Interviewer: The target is a putative acetyltransferase: MEVIHDKVNNRFVINIDGLDSFVEYSLNEKEMNLYHTYTPPQLRGKGLAEKVVLSAIEYAKENSLKVIPSCSYVAVFMQRHPEYSELLK

The starting design is an antibody Fv, numbered sequentially along each chain: VH: QVQLQQSGAELVKPGASVKLSCKASGYTLTDSSLQWVKQRPGQGLEWIGEIIPVDEDANYNQKFKGKATLTVDTSSSTAYMQLSSLTSEDSAVYYCANYYGYIVYWGQGTTLTVSS VL: DVVMTQTPLSLPVSLGDQASISCRSSQSLPKSYSYLGLHWYLQKPGQSPKLLIYKASERASGVPDRFSGSGSGTDFTLKISRVEAEDLGVYFCSQLLGSITTFGGGTKLEIK

This is the structural model for those sequences.
Amino acid sequence: MEVIHDKVNNRFVINIDGLDSFVEYSLNEKEMNLYHTYTPPQLRGKGLAEKVVLSAIEYAKENSLKVIPSCSYVAVFMQRHPEYSELLK
Amino acid sequence: QVQLQQSGAELVKPGASVKLSCKASGYTLTDSSLQWVKQRPGQGLEWIGEIIPVDEDANYNQKFKGKATLTVDTSSSTAYMQLSSLTSEDSAVYYCANYYGYIVYWGQGTTLTVSS
Amino acid sequence: DVVMTQTPLSLPVSLGDQASISCRSSQSLPKSYSYLGLHWYLQKPGQSPKLLIYKASERASGVPDRFSGSGSGTDFTLKISRVEAEDLGVYFCSQLLGSITTFGGGTKLEIK
Repeated sequence: MEVIHDKVNNRFVINIDGLDSFVEYSLNEKEMNLYHTYTPPQLRGKGLAEKVVLSAIEYAKENSLKVIPSCSYVAVFMQRHPEYSELLK
Repeated sequence: QVQLQQSGAELVKPGASVKLSCKASGYTLTDSSLQWVKQRPGQGLEWIGEIIPVDEDANYNQKFKGKATLTVDTSSSTAYMQLSSLTSEDSAVYYCANYYGYIVYWGQGTTLTVSS
Repeated sequence: DVVMTQTPLSLPVSLGDQASISCRSSQSLPKSYSYLGLHWYLQKPGQSPKLLIYKASERASGVPDRFSGSGSGTDFTLKISRVEAEDLGVYFCSQLLGSITTFGGGTKLEIK
């Protein structure tokens, strides 16, 4: 299961059998605002939300972006992963 | 107003299973992390695990793997914890707690008594 | 596993006293992690815990400014500048690291 960076729709997505699990963002030159995380009911219990969020965080790190954890899933993720805490705005 | 309403007290026999519930209101369940905590009488707080409603993924304290099973029904905004193979060591108050961003809300607790 | 050790276990006070409660982690918490994952709770008799302080130093909504949190690394402190009757109960710290949350053993704030 590979995460795709969908730059047209501003999201990191995994597609399985036509269903999308994703995290959505808005972006400026310095900041990536991760504001919505979704997994369809059929795909739940597989750790897909963690995979798409991790991909977004690594992209922000590689591109020197600060992260704004606007959805609660991402906020808890950042609390549990101190290795990414320097990305927080 | 965020509220977590837990199911009522349970009295069960050793070896049985029980399913405790935690109904959320006042917010969108999928925007949160729901955690479960055990407190024996006069004792501290012990973390059991969490369920992430957005993808229904669960993480457990190793001590509770095989004992506790966490699920969620997002259509009814209700989280569940099943405890299996009950012993007297499982007698405690069980809390659900909701992590919504950095803010934490607690349910009122459910008292479980395991007695022969 | 990160162990959180609270001291004292029991803290007898008179109303109006200052109170100081310590929470020490078995591992040094990164500065950013300390501010994100360290929380303080008050559990009054017969009640569930209530959040007082999040991110080591931020007061939750409705918490009086006589409560303050501070610390970094391994050492964290909750201070109450003037204890009131409504402050009596058991105080817990907590921390989040990876896939597990741990709590301090608790400090009972009680009348002398």

How does it sit?

Designer: All structures and binding effects here come from calculation, not measurement. Heavy-chain CDR-H2 lies against target Thr37 to Thr39, Arg44 and Tyr73. CDR-H3 and the light chain meet the target helix carrying Gln79 and Arg80, and heavy-chain Glu50 forms a salt bridge with that arginine. This design is our first baseline.

Interviewer: Does light-chain L36F favour binding or disfavour it?

Designer: Neither, the prediction suggests. Leucine in this CDR-L1 position rests against target Gln79 and Leu88, and phenylalanine also reaches Met78. But the pose shifts, and the heavy chain trades some contacts for others, perhaps cancelling any benefit. The baseline stays.

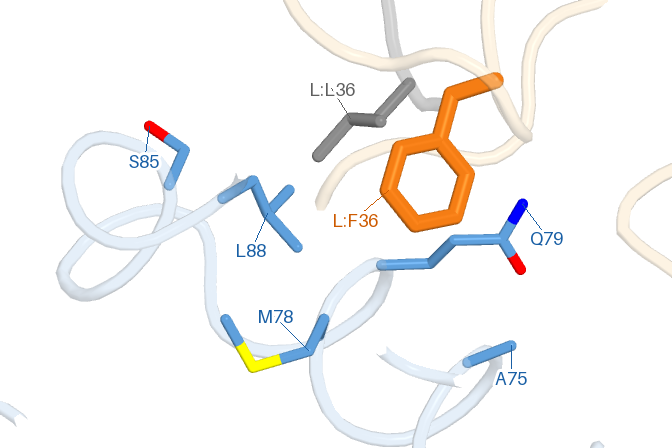
Light-chain L36F near target Met78, Gln79 and Leu88, with the old side chain gray, the new one orange and target residues blue. Dashes in these pictures mark polar contacts in a single prediction; a bond that most other predictions lack is treated as absent in the text.

Interviewer: What happens to binding with heavy-chain E56Q?

Designer: Predicted binding gets weaker. The CDR-H2 glutamate forms a salt bridge with target Arg44, and the mutant has no reliable pose. Glutamine is similar in size but neutral, so the charge probably matters here.

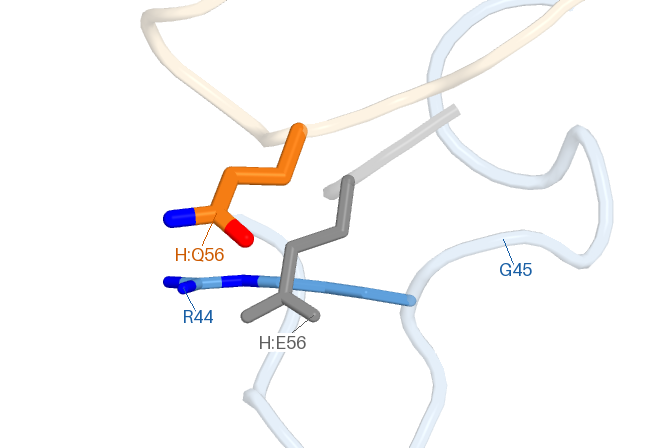
Heavy-chain E56Q beside target Arg44 and Gly45.

Interviewer: Would a mutant with heavy-chain Y102S + light-chain L36Y beat the baseline?

Designer: Probably not; it is predicted to fall short. Both original residues lean on target Gln79, and the mutant cannot be placed with confidence. Serine removes a ring and tyrosine adds polar bulk, so either could be responsible.

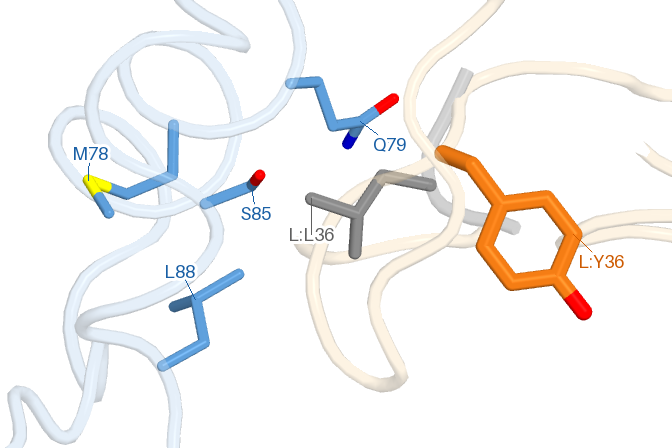
Light-chain L36Y, overlaid on the earlier pose, near target Met78, Gln79 and Leu88.

Interviewer: What is the expected outcome of heavy-chain S32R + Y100D?

Designer: Probably unchanged binding, so neither is kept. Both original residues only graze target Ser72. Arginine does the same, and aspartate makes no lasting contact, so the new charges apparently find no partners.

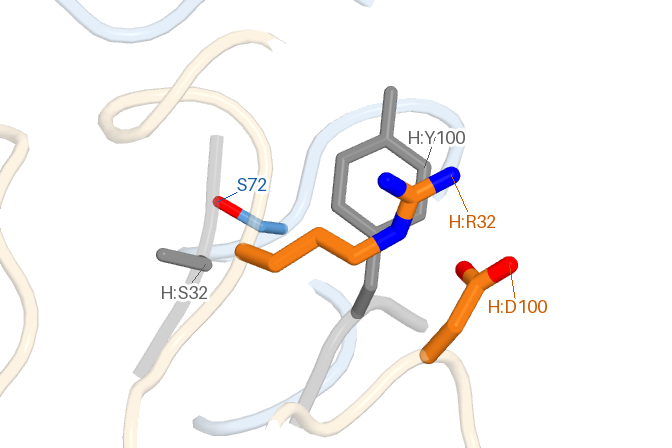
Heavy-chain S32R + Y100D near target Ser72.

Interviewer: Suppose we introduce light-chain S32K + G98K. What happens?

Designer: Predicted binding improves, and this becomes the baseline. In CDR-L1, Ser32 hydrogen-bonds to target Ser85, whereas lysine forms a salt bridge with Glu86. In CDR-L3, Gly98 bonds through its backbone to target Arg80, whereas lysine lies against Glu83 and makes its backbone bond there. Positive side chains plausibly suit this acidic patch, though the pose also shifts and the credit cannot be divided.

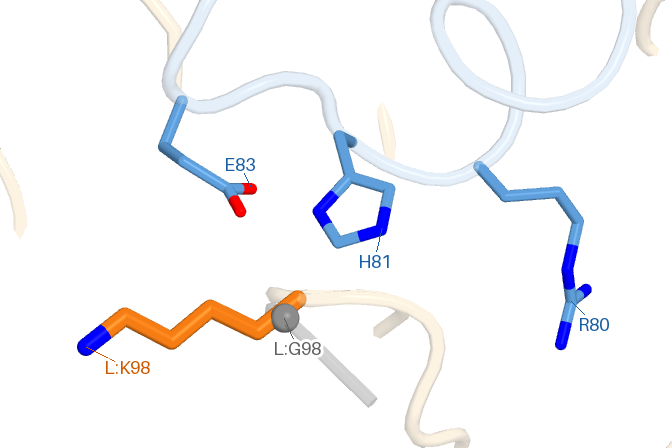
Light-chain G98K near target Arg80, His81 and Glu83, with the old binder overlaid on the mutant's pose.

Interviewer: True or false: heavy-chain D55F strengthens binding.

Designer: False; predicted binding is much weaker. In the baseline, this CDR-H2 aspartate hydrogen-bonds to target Thr37 and touches Tyr73. Phenylalanine's side chain cannot make that bond, which may be why no convincing pose emerges.

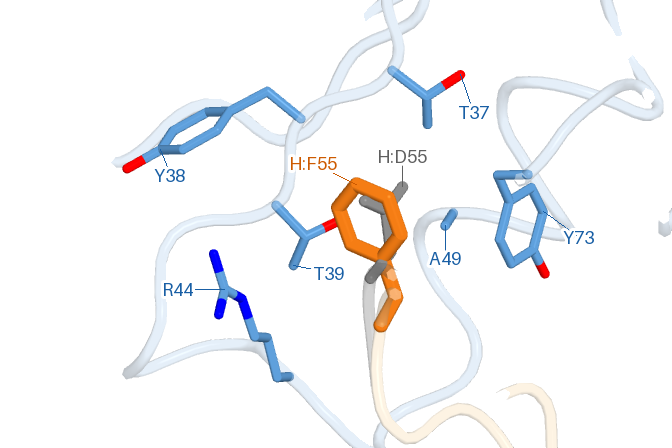
Heavy-chain D55F among target Thr37, Tyr38, Thr39 and Tyr73.

Interviewer: Does light-chain K98Q help binding or hurt it?

Designer: It hurts badly in the prediction. Glutamine loses lysine's backbone bond and close packing with target Glu83. Light-chain Leu97 also loses Glu83, and heavy-chain Asp55 its bond to Thr37. Lysine's charge or reach seems to hold the loop in place.

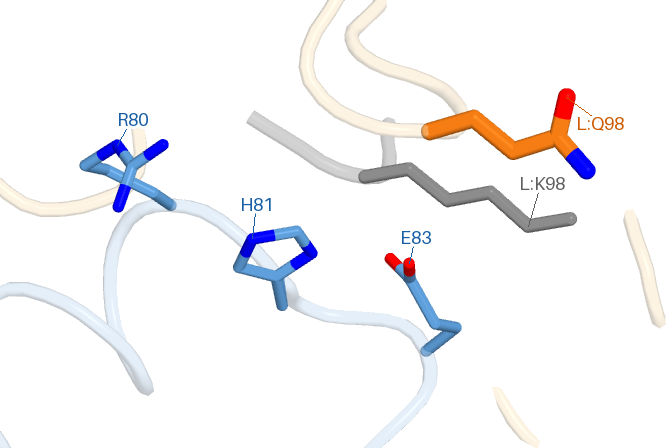
Light-chain K98Q near target Arg80, His81 and Glu83.

Interviewer: What if we go with light-chain K32R + L96F?

Designer: Predicted binding drops sharply. Lys32 pairs with target Glu86 and Leu96 rests on Arg80, but the mutant has no dependable pose. Both replacements are bulkier, and this pair alone cannot tell us which is at fault.

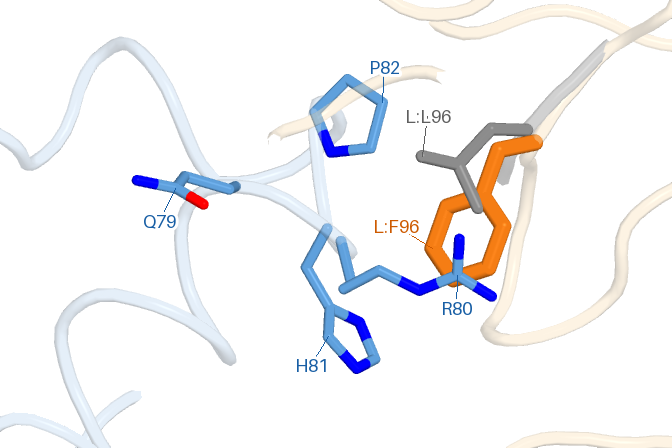
Light-chain L96F, overlaid on the earlier pose, near target Gln79, Arg80 and Pro82.

Interviewer: Would heavy-chain D55Y outdo the baseline?

Designer: Most likely, yes; it is predicted to bind better and is carried forward. Tyrosine keeps aspartate's contacts with target Thr37 and Tyr73, and adds hydrogen bonds to the backbone of Thr37, Tyr38 and Gly45. It also nestles against Thr39, Arg44 and Ala49. Since phenylalanine fares so poorly, the ring probably pays off only with a hydroxyl to satisfy the polar groups around it.

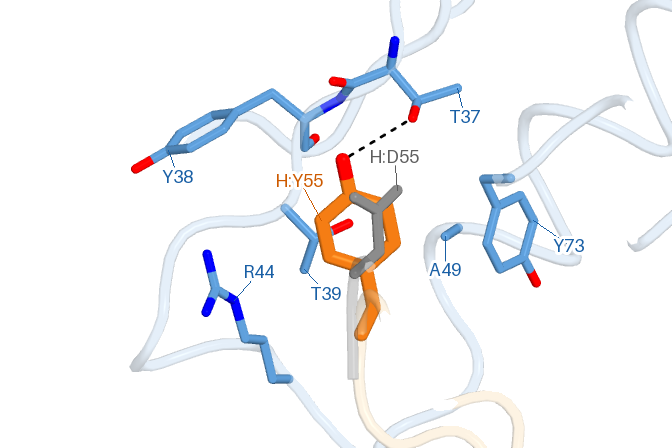
Heavy-chain D55Y among target Thr37, Tyr38, Thr39, Arg44, Ala49 and Tyr73.

Interviewer: What should we expect from heavy-chain I52W + Y55T?

Designer: Greatly diminished binding, by prediction, with no trustworthy pose. Ile52 in CDR-H2 fits against target Tyr73, Val76 and Arg80, where tryptophan may be too large. Threonine has a hydroxyl but lacks tyrosine's reach. Either substitution could do the damage.

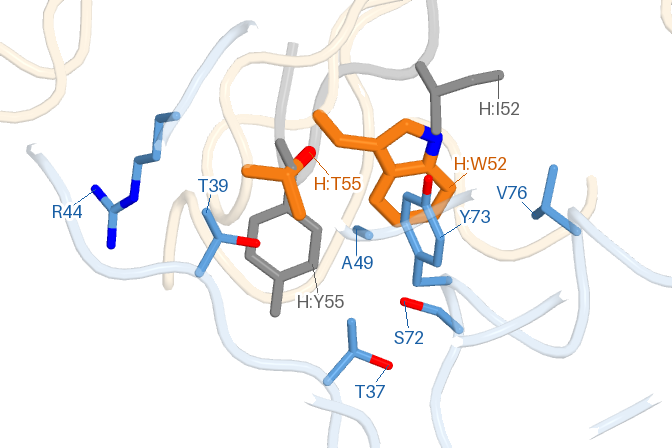
Heavy-chain I52W + Y55T near target Thr37, Arg44, Tyr73 and Val76.

Interviewer: Suppose light-chain K32R goes in alone. What then?

Designer: Binding would likely weaken a great deal. Lysine's salt bridge with target Glu86 gives way to an uncertain pose, even though the charge is retained. Arginine's broader tip may fit poorly. It could account for the K32R + L96F result, leaving L96F unjudged.

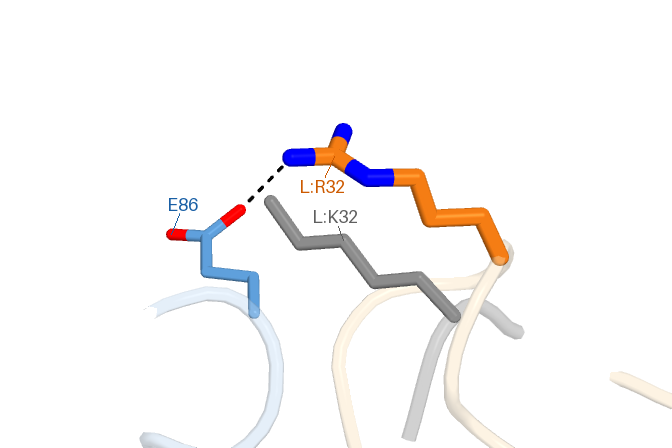
Light-chain K32R beside target Glu86.

Interviewer: True or false: heavy-chain D31I + light-chain L97P strengthens binding.

Designer: False; it is predicted to be far weaker, and no clear pose emerges. Asp31 in CDR-H1 only brushes target Ser72 and Val76, while Leu97 lies against Glu83. Proline might distort CDR-L3 next to Lys98, but the isoleucine cannot be cleared.

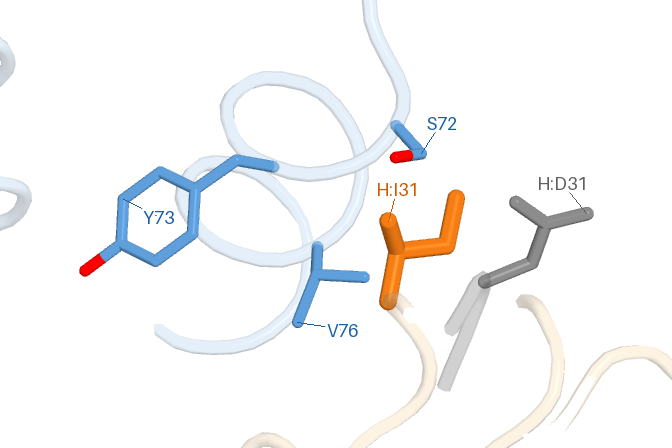
Heavy-chain D31I, overlaid on the earlier pose, near target Ser72, Tyr73 and Val76.

Interviewer: Does heavy-chain V54L + light-chain L97F favour binding or disfavour it?

Designer: The prediction favours it, and both join the baseline. Leucine touches target Tyr73 as valine does, and phenylalanine touches Glu83 as leucine does. Heavy-chain Gly101 even loses its backbone bond to Gln79. Larger side chains may fit more snugly, but the contacts do not explain the gain.

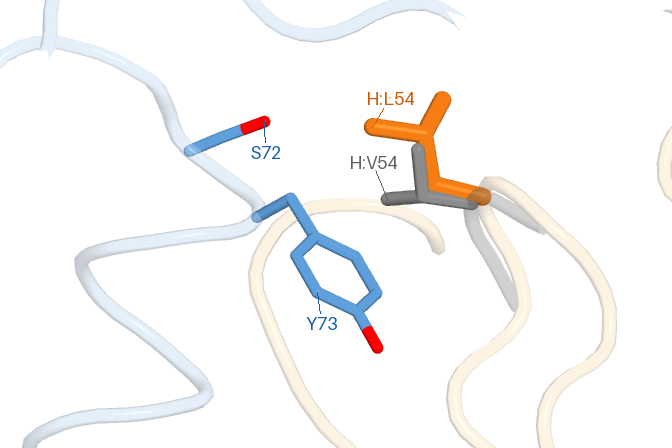
Heavy-chain V54L near target Ser72 and Tyr73.

Interviewer: What happens to binding with heavy-chain L54V + Y55D?

Designer: Modelled binding gets much weaker with these starting residues restored. Valine still touches target Tyr73. Aspartate bonds to Thr39 and touches Ala49 and Tyr73, but gives up tyrosine's bonds to Thr37, Tyr38 and Gly45. That fits the earlier gain from D55Y alone, although valine may share the blame.

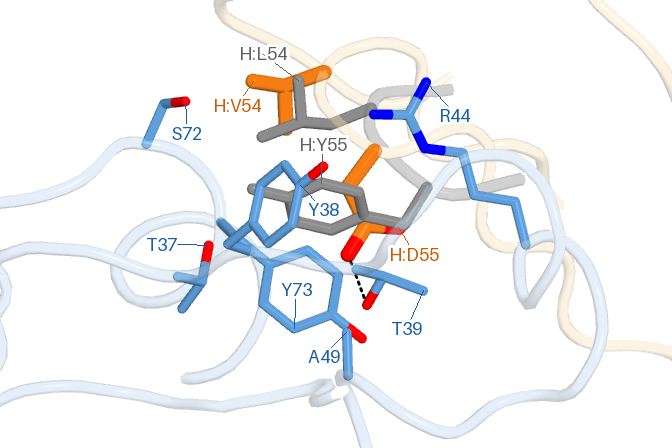
Heavy-chain L54V + Y55D near target Thr37, Tyr38, Thr39 and Tyr73.

Interviewer: Would heavy-chain S33A + light-chain Y33S beat the baseline?

Designer: Most likely; predicted binding improves, and both are kept. In CDR-H1, serine scarcely reaches the target, whereas alanine settles against Arg80. In CDR-L1, tyrosine lies on target Pro82 and Glu83, whereas serine touches Pro82 and hydrogen-bonds to its backbone. CDR-H3 regains contacts with Gln79, though light-chain Lys32 loses its salt bridge. Smaller side chains may allow closer seating, but neither is tested alone.

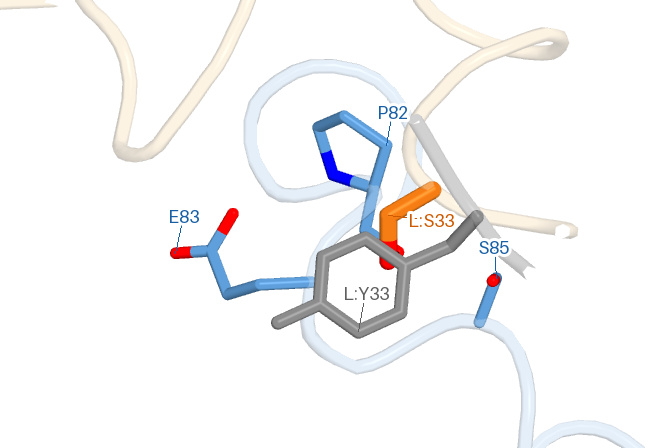
Light-chain Y33S near target Pro82, Glu83 and Ser85.

Interviewer: What is the expected outcome of heavy-chain I52V + Y100F?

Designer: Probably greatly diminished binding. Valine keeps isoleucine's contact with target Tyr73 but swaps Val76 for Arg80. Neither residue at position 100 holds onto the target, yet neighbouring Tyr99, Gly101 and Tyr102 all lose their contacts with target Gln79. Either substitution might unsettle CDR-H3.

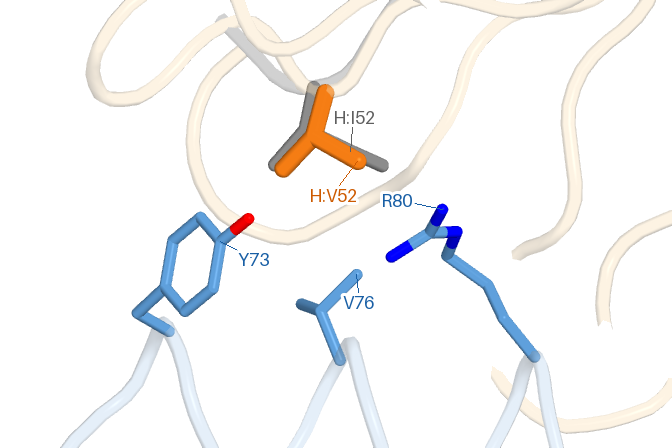
Heavy-chain I52V near target Tyr73, Val76 and Arg80.

Interviewer: Which design comes out best overall?

Designer: The one with heavy-chain S33A + V54L + D55Y and light-chain S32K + Y33S + L97F + G98K. It is predicted to bind far better than the start, with a confidently modelled interface.

Its sequence is: VH: QVQLQQSGAELVKPGASVKLSCKASGYTLTDSALQWVKQRPGQGLEWIGEIIPLYEDANYNQKFKGKATLTVDTSSSTAYMQLSSLTSEDSAVYYCANYYGYIVYWGQGTTLTVSS VL: DVVMTQTPLSLPVSLGDQASISCRSSQSLPKKSSYLGLHWYLQKPGQSPKLLIYKASERASGVPDRFSGSGSGTDFTLKISRVEAEDLGVYFCSQLFKSITTFGGGTKLEIK

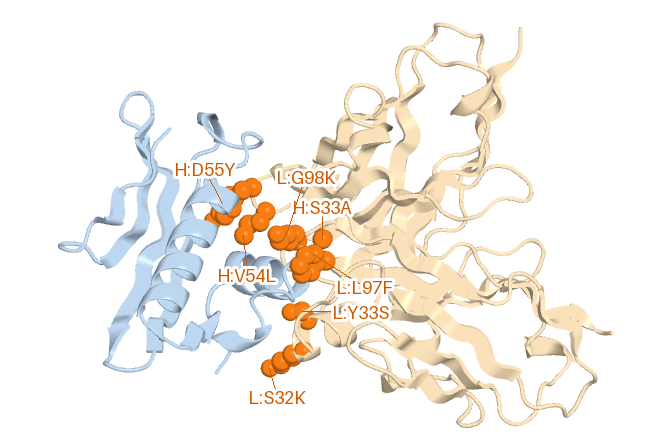
The final complex, with the target pale blue, the binder pale orange and side chains that differ from the start as orange spheres.

Interviewer: So what does this target want from a binder?

Designer: On the heavy chain, the predictions favour Tyr55, with both ring and hydroxyl, beside target Thr37 to Thr39. They favour aliphatic Ile52 and Leu54 against Tyr73, with Glu50 paired to Arg80 and CDR-H3 held against Gln79. On the light chain, they favour Lys98 at target Glu83 and Lys32 near Glu86, though the latter's salt bridge seems dispensable. Small residues at position 33 of both chains, and light-chain Phe97, are supported only as parts of pairs.

The predictions argue against phenylalanine at heavy-chain 55, arginine at light-chain 32 and glutamine at light-chain 98. Neutralising heavy-chain Glu56 is also disfavoured, at least in the starting pose. Resizing heavy-chain Ile52 or putting proline in CDR-L3 looks risky, though neither is isolated.